# Minibinder design against a Muribaculaceae glycosyltransferase

Target glycosyltransferase: MTTAIIITTYNAPRDLQLILRSVAAQSLRPDEIIIADDGSRDETRQMIESFRPTFGERLKHIWQPDDGFQLSRIRNKAIAAATSDYIIMVDGDVILHHHFVRDHARFARRGTFVAGMRSKLAPIVSQKIRSGKYSGHLAWWSTPMEGLRIYTIRAPWLSSLLRNHHKGSVRQLIGCNMAFWREDALKVNGYDESFTTWGEEDREFAARLYNIGLKRRNMLFAGLQYHLYHKTRRDEGSIEGNGKRLRYTIASGRTRCADGIVKE

Starting minibinder: DDDDDDDELELLLQVVEALSKLKEKYEGENLSLEDFVEKVVERIKKEAEENGDSEEELYQQLLVFAILLKALQ

Backbone model:
């Protein structure tokens, strides 16, 4: 089984540098490292290319012109560019546990897709990491966190005991730690590119994976990532509209979106 | 923030499900508590070795098991 990690980014070269360092430190190397870049300036390209000696031909930079929030579009371009069997989708503002790729690869199962978790780092820890002043390692027992500390516990033996979720459960799906077979993403035509504002695009994608008969596997206690602090975005109007799209997909049982990887 | 979902209830339900599976395995095998503990510890050690886990990572996993075992009593 070959693996591609897809990392989304937009004009955050320092955060991208941090996650790429954590990719370089993985106990299991991904076969492809694809940067899904939603229109960053040239500084980001230069940062990505600085990792070329480390990653070689495995490193792919997929860039599109800045046309506002086009997360679904750039994710679809990255999925289309991937040649690996299995896709691990993450945001560019996380640091990966050194077993992150291995945990995902061992958790992979045909007929399923994976929803992982994330730990939220405290603002002061995030600031120190970004400024290069953090000297500790990330540990479940000592690192200041903003969110629940239980998300920092790694126990793969426990993770394997969890059952698949049944069709229709999109709760607690985090698009920044999600994994699926590339073949299944193609069956549903990827993300729906009509989502042009933040929210629900990941849940709508999952709903279509359910609609082709997949089950969700929640990966707790494995596949850990540490989310760097940033200000929360909110847009109540766009969330309601995107929520209507999601509810339609669940109710109708549709499997493919018209505006996806292939324009239908 | 990209964190859409921090629902403690769903996390609790998943932990309860994992504990129930562990208990079902114990009851279905009709093992003494000591034999059950030994089997789970061996599984944890085997998986940690296969994953390339450090000694600290193994210790953390054994600690998690100890906490869960206490909760089941």
């Amino acid at each position: 089984m070959t693996t591609a990690i897809i990392i989304t980014t937009y004009n955050a070269p320092r955060d991208l540098q941090l996650i790429l360092r954590s990719v370089a430190a993985q106990s299991l190397r991904p076969d492809e490292i694809i940067i899904a870049d939603d229109g960053s300036r040239d500084e980001t390209r230069q940062m990505i290319e600085s990792f070329r000696p480390t990653f070689g031909e495995r490193l792919k930079h997929i860039w599109q012109p800045d046309d506002g929030f086009q997360l679904s579009r750039i994710r679809n371009k990255a999925i289309a560019a991937a040649t690996s069997d299995y896709i691990i989708m993450v945001d560019g503002d996380v640091i990966l546990h050194h077993h992150f790729v291995r945990d995902h690869a061992r958790f992979a199962r045909r007929g399923t897709f994976v929803a992982g978790m994330r730990s939220k780092l405290a603002p002061i820890v995030s600031q120190k990491i970004r400024s290069g002043k953090y000297s500790g390692h990330l540990a479940w027992w000592s690192t200041p966190m903003e969110g629940l500390r239980i998300y920092t516990i790694r126990a793969p033996w426990l993770s394997s005991l969890l059952r698949n979720h049944h069709k229709g459960s999109v709760r607690q799906l985090i698009g920044c730690n999600m994994a699926f077979w590339r073949e299944d993403a193609l069956k549903v035509n990827g993300y729906d590119e009509s989502f042009t504002t933040w929210g629900e695009e990941d849940r709508e994608f999952a709903a279509r994976l359910y609609n082709i008969g997949l089950k969700r596997r929640n990966m707790l206690f494995a596949g850990l990532q540490y989310h760097l602090y940033h200000k929360t975005r909110r847009d109540e109007g766009s969330i309601e509209g995107n929520g209507k799209r999601l509810r339609y997909t669940i109710a109708s049982g549709r499997t493919r979106c018209a505006d996806g990887i292939v324009k239908e | 923030d990209d964190d859409d979902d921090d629902d403690e209830l769903e996390l609790l339900l998943q932990v309860v499900e994992a504990l129930s599976k562990l208990k079902e395995k114990y009851e279905g095998e009709n093992l003494s508590l000591e034999d059950f503990v030994e089997k789970v510890v061996e599984r944890i050690k085997k998986e940690a070795e296969e994953n390339g886990d450090s000694e600290e990572e193994l210790y953390q996993q054994l600690l998690v098991f100890a906490i869960l075992l206490k909760a089941l009593q």

All structures and effects on binding described here were predicted by a model, not measured in a laboratory.

## Helix 1 and the loops

The first variant combined E17A and E24M in binder helix 1. E17 had rested against target R163 and hydrogen-bonded to its backbone, while E24 had no lasting partner. By the model's reckoning, the variant bound about as well as the starting design, which remained the baseline. Neither new residue held a contact, suggesting that the R163 bond was dispensable.

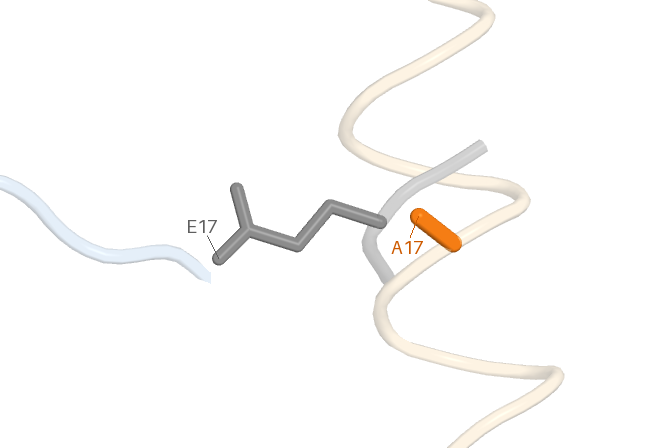
E17A, with the old binder laid onto the new pose, the old side chain gray and the new one orange; target residues, blue in close-ups, are too distant to appear. These views use one predicted model apiece and draw its polar contacts as dashes; only those that persist from model to model count as bonds in the text.

D2Y and D53A changed the binder's N-terminal loop and the loop after helix 2. D2 had no regular contact, but D53 hydrogen-bonded to target H99 and formed a salt bridge with R154. Following these substitutions, the predicted complex was far less stable, and both were dropped. The model could not place the variant reliably. Losing D53's polar bonds was the likelier cause, though D2Y may have contributed.

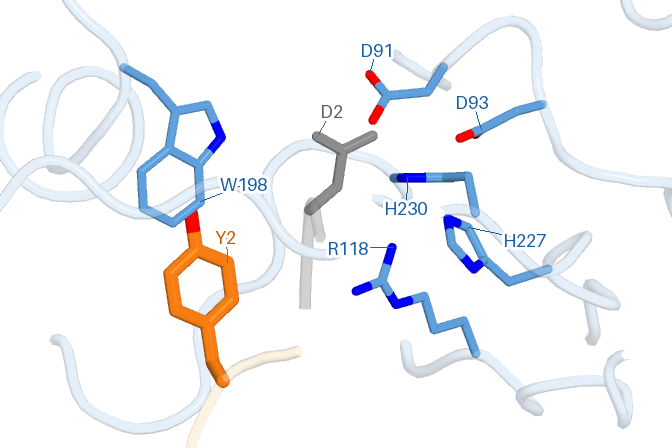
D2Y, laid onto the earlier design's pose, near target R118, W198, H227 and H230.

D1S replaced the binder's salt-bridge partner for target R118, and E17A again removed the side chain beside R163. Set against the baseline, predicted binding was about level, so neither was kept. Both small residues lacked steady contacts, implying that the terminal salt bridge also mattered little.

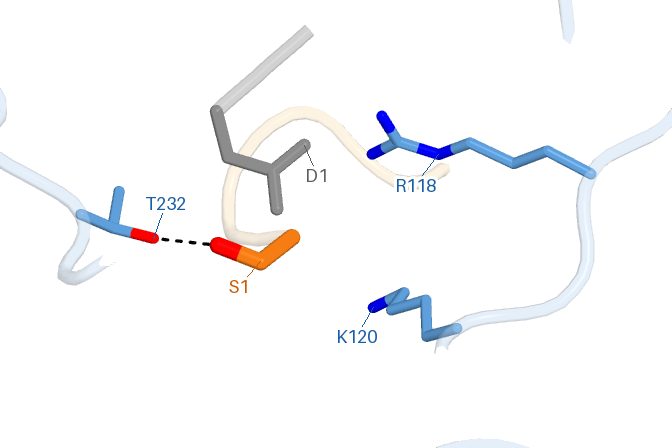
D1S, with the old binder laid onto the new pose, near target R118, K120 and T232.

D7Q and E8F lay where the loop entered helix 1, with D7 against target Q172 and E8 against L148. The variant's affinity was estimated to be close to that of the baseline, which stood. Both contacts persisted, Q7 added a hydrogen bond to target Y151, and binder L22 reached target L161. These additions apparently counted for little.

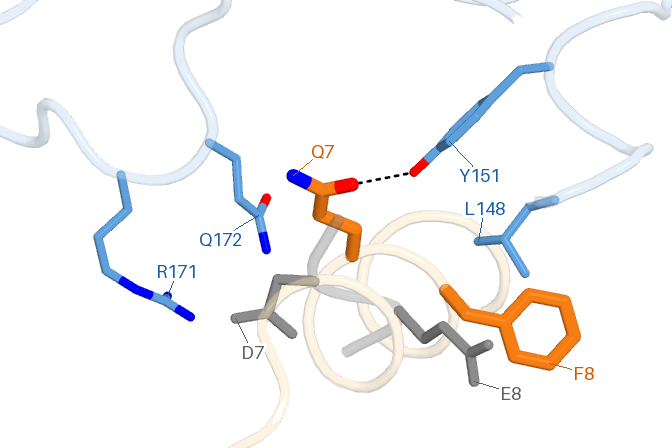
D7Q and E8F beside target L148, Y151, R171 and Q172.

## Helix 2

E47M and E50R replaced acidic residues. E47 had lain against target W157 and hydrogen-bonded to its backbone, and E50 had formed a salt bridge with R106. After the substitutions, predicted affinity was about the same, and the baseline stayed. M47 kept only the packing, while R50 put a positive charge near target R106. That pairing was perhaps tolerated because long surface side chains can turn toward water.

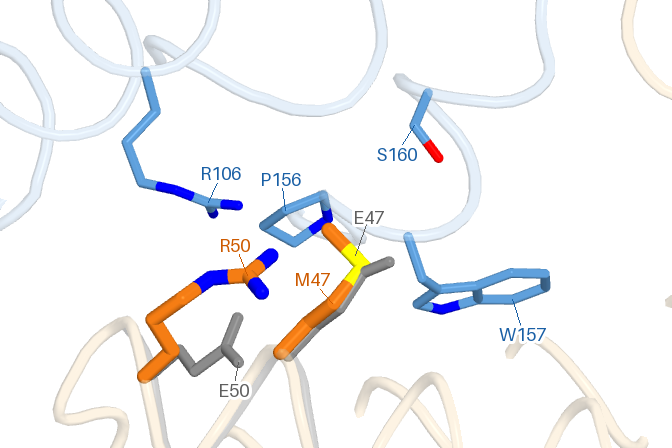
E47M and E50R beside target R106, P156, W157 and S160.

## The N-terminal loop and helix 3

D1T and D7L altered the binder residues touching target R118 and Q172, respectively. The model rated this variant about as good a binder as the baseline, and it was set aside. T1 had no partner, L7 still met Q172, and binder L11 lost contact with target I150. Neither position seemed to need an acid.

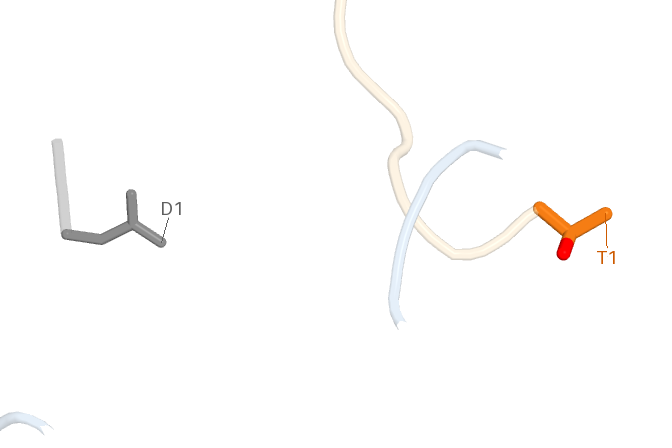
D1T, with the old binder laid onto the new pose and no target residue near enough to draw.

D2H changed an unengaged loop residue, and E57Q changed the helix 3 glutamate that hydrogen-bonded to target H98 and H99. The modelled complex was less stable, so the baseline was retained. H2 found no partner and Q57 only grazed target H97, although binder E8, V15 and V40 gained packing. Glutamine is uncharged and a weaker hydrogen-bond acceptor than glutamate, which may explain the lost histidine bonds, but D2H could not be cleared.

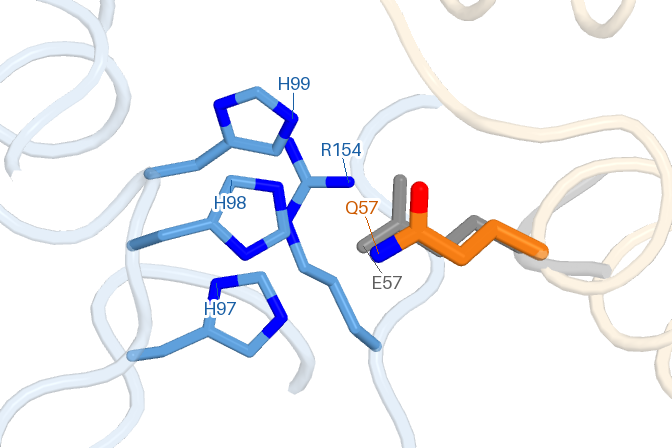
E57Q beside target H97, H98, H99 and R154.

E57Q was next paired with L63F, whose leucine had rested on target W140. Compared with the baseline, predicted binding was far inferior, and the pair was discarded. No dependable bound arrangement emerged. A bulkier ring beside W140 may have compounded the change at E57.

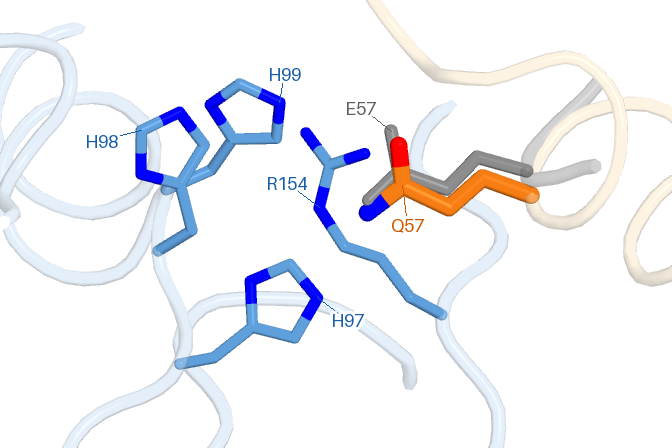
E57Q, from the variant with L63F, near target H97, H98, H99 and R154.

D4E and D7F lay in the N-terminal loop, where D4 had been unengaged and D7 had touched target Q172. Estimated affinity was near the baseline's, and neither was adopted. The longer E4 formed salt bridges with target R118 and K120, and F7 lay against M117 and Q172. The contacts did not explain the lack of gain.

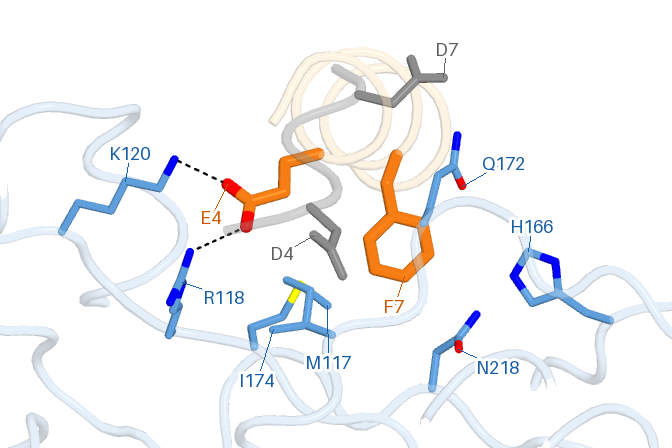
D4E and D7F beside target M117, R118, K120 and Q172.

## Helices 1 and 3

K21D replaced a helix 1 lysine that had packed against target L161 and the like-charged R163. Its companion, E56Y, replaced a helix 3 residue that skimmed target H137 and W141. Afterward, computed affinity was essentially unchanged, as was the baseline. D21 formed a salt bridge with R163, Y56 had no steady contact, and binder L22 met L161. Charge pairing at R163 seemed to offer little.

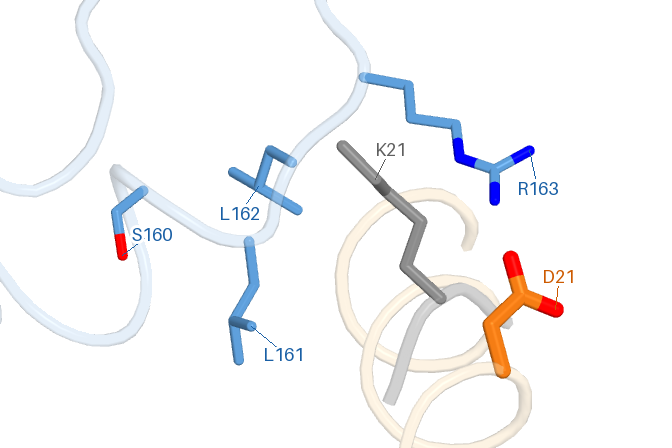
K21D beside target S160, L161, L162 and R163.

E57Q was then combined with Q60A. E57 had bonded to target H98 and H99, and Q60 had both packed against and hydrogen-bonded to W140. By the model's estimate, this was a much weaker binder than the baseline, and it was dropped. Its placement on the target was uncertain. Every variant carrying E57Q had lost ground, pointing to the glutamate's importance, though it was never changed alone.

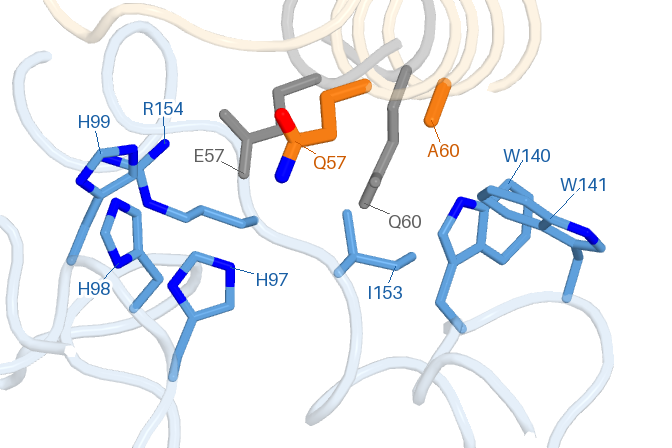
Q60A and E57Q near target H98, H99, W140 and R154.

D5Y replaced a loop residue with no steady partner, while Q60A again removed the bond to target W140. The predicted complex was about equally stable, and the baseline held. Y5 brushed target L148, A60 brushed W140, and binder L22 and V40 gained contacts with target L161 and W157. Q60A was thus tolerable here, further implicating E57Q in the previous variant.

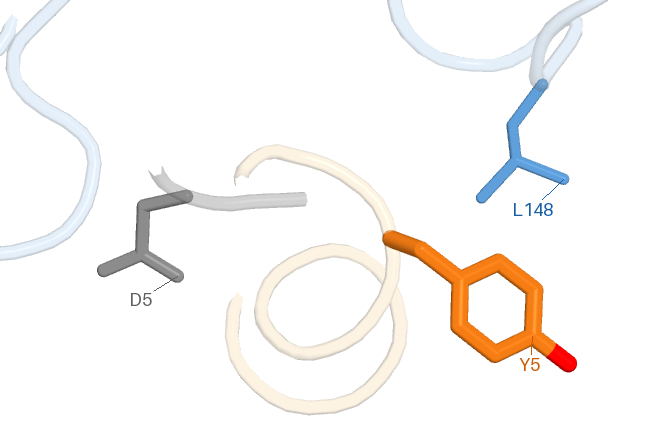
D5Y, with the old binder laid onto the new pose, beside target L148.

## The surface around target Y151 and W157

D4N neutralized an unengaged loop aspartate, and V15S replaced a helix 1 valine that had rested on target F221. Against the baseline, predicted binding was superior, and this variant became the new baseline. N4 packed against target Y151, S15 lay against L158, and binder E8 reached target I150. A neutral residue at 4 and a smaller one at 15 may have seated this end better, but their effects were not separated.

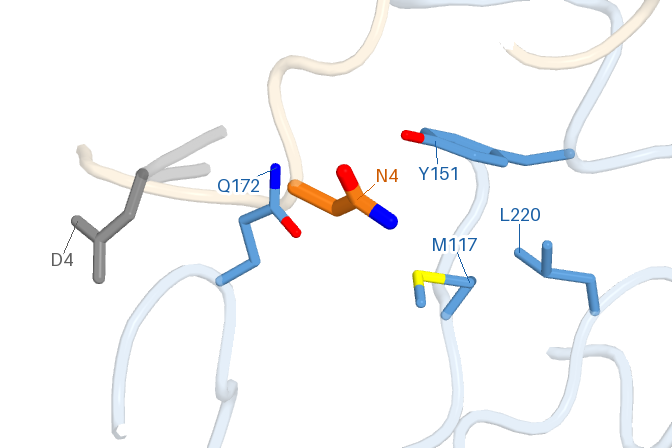
D4N, with the old binder laid onto the new pose, near target M117, Y151, Q172 and L220.

S15I and Q61Y enlarged the serine beside target L158 and the helix 3 glutamine lying along target A155, P156 and W157. Affinity was estimated to be far below the baseline's, so neither was carried forward. I15 met F221, as valine had. Y61 kept the packing and hydrogen-bonded to target R154 and, through the backbone, W157. However, binder D53 lost its bond to target H99, and binder E8 and L68 lost packing. The added bulk possibly shifted the helices, outweighing the new contacts.

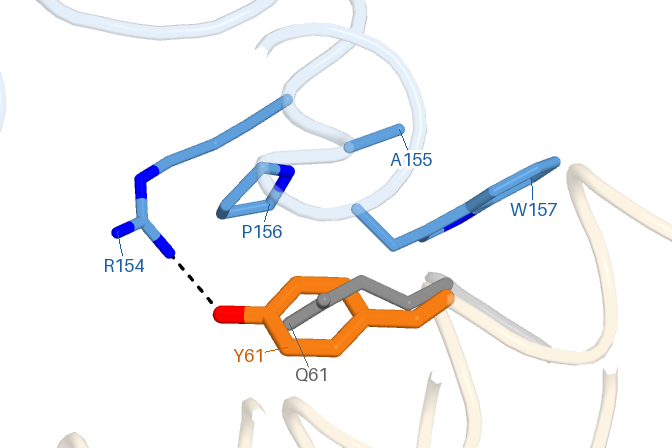
Q61Y beside target R154, A155, P156 and W157.

D5G and D6F changed adjacent loop residues, of which D5 had grazed target Q172 and D6 had hydrogen-bonded to it. After these substitutions, predicted affinity was higher, and both joined the baseline. G5 made backbone hydrogen bonds to target R171 and Q172. F6 nestled against target M117, Q172, N218 and L220, with a backbone bond to Y151, and binder N4 bonded to the backbone of target R118. Glycine's flexibility plausibly let the ring settle into this partly hydrophobic patch, though neither substitution was tested alone.

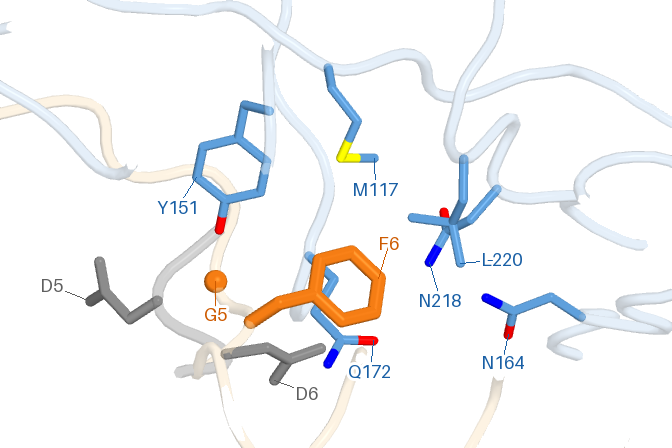
D5G and D6F beside target M117, Y151, Q172, N218 and L220.

## Contacts with target L161 and W140

L22H and Q60I replaced a helix 1 residue resting on target L161 and a helix 3 residue resting on W140. The model judged the variant a far weaker binder than the baseline, and it was not kept. H22 still met L161, but I60 left W140 and only grazed W141. Binder E57 lost its bond to target H99, and binder N51 moved its backbone bond from target R102 to H99. Since alanine had been tolerated at 60, isoleucine's branched shape or histidine's polarity at 22 may have been responsible.

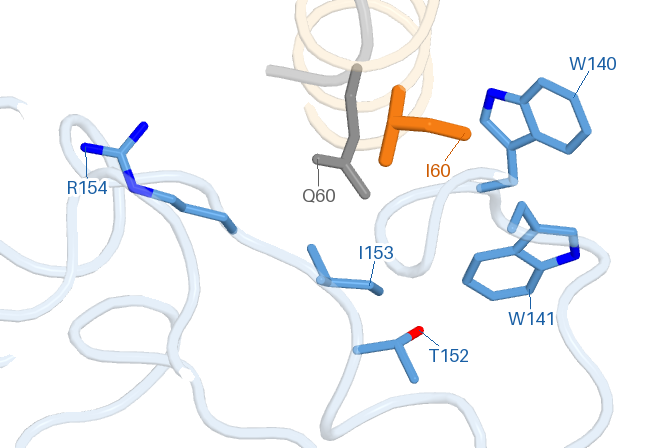
Q60I near target W140, W141, I153 and R154.

## What this target wants

The best design carried D4N, D5G, D6F and V15S. It was predicted to bind far better than the starting design, with a confidently modelled interface.

Final minibinder: DDDNGFDELELLLQSVEALSKLKEKYEGENLSLEDFVEKVVERIKKEAEENGDSEEELYQQLLVFAILLKALQ

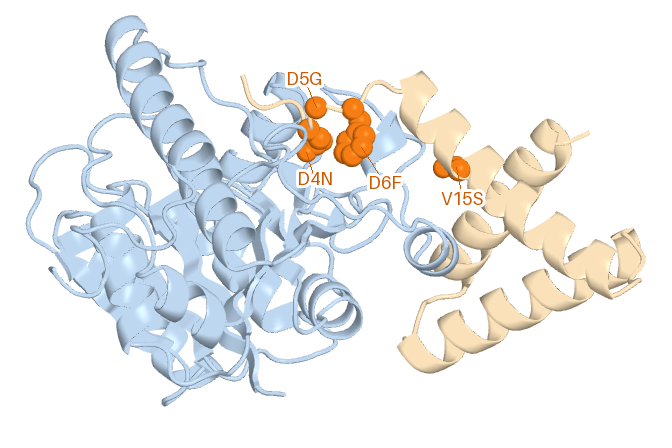
The final complex, with the target pale blue, the binder pale orange and side chains differing from the start as orange spheres.

The predictions favored keeping the acidic binder residues D53 and E57 opposite target R154 and H99. They also favored a neutral N4, a flexible G5 and an aromatic F6 around target M117, Y151 and Q172, with a small S15 beside L158, although these gains came in pairs.

Packing carried much of the remaining modelled interface. Binder L11 met target I150, Y151 and L220, binder L22 met target L161, and binder L63 met target W140. Binder I44, Q61, V64 and F65 surrounded target W157, with binder L68 on neighboring L158.

Changing the charges at binder positions 1, 7, 17, 21, 47 and 50 made little predicted difference. The predictions argued against neutralizing D53 or E57 and, on evidence from paired substitutions, against added bulk at 15, 61 or 63, isoleucine at 60 and histidine at 22.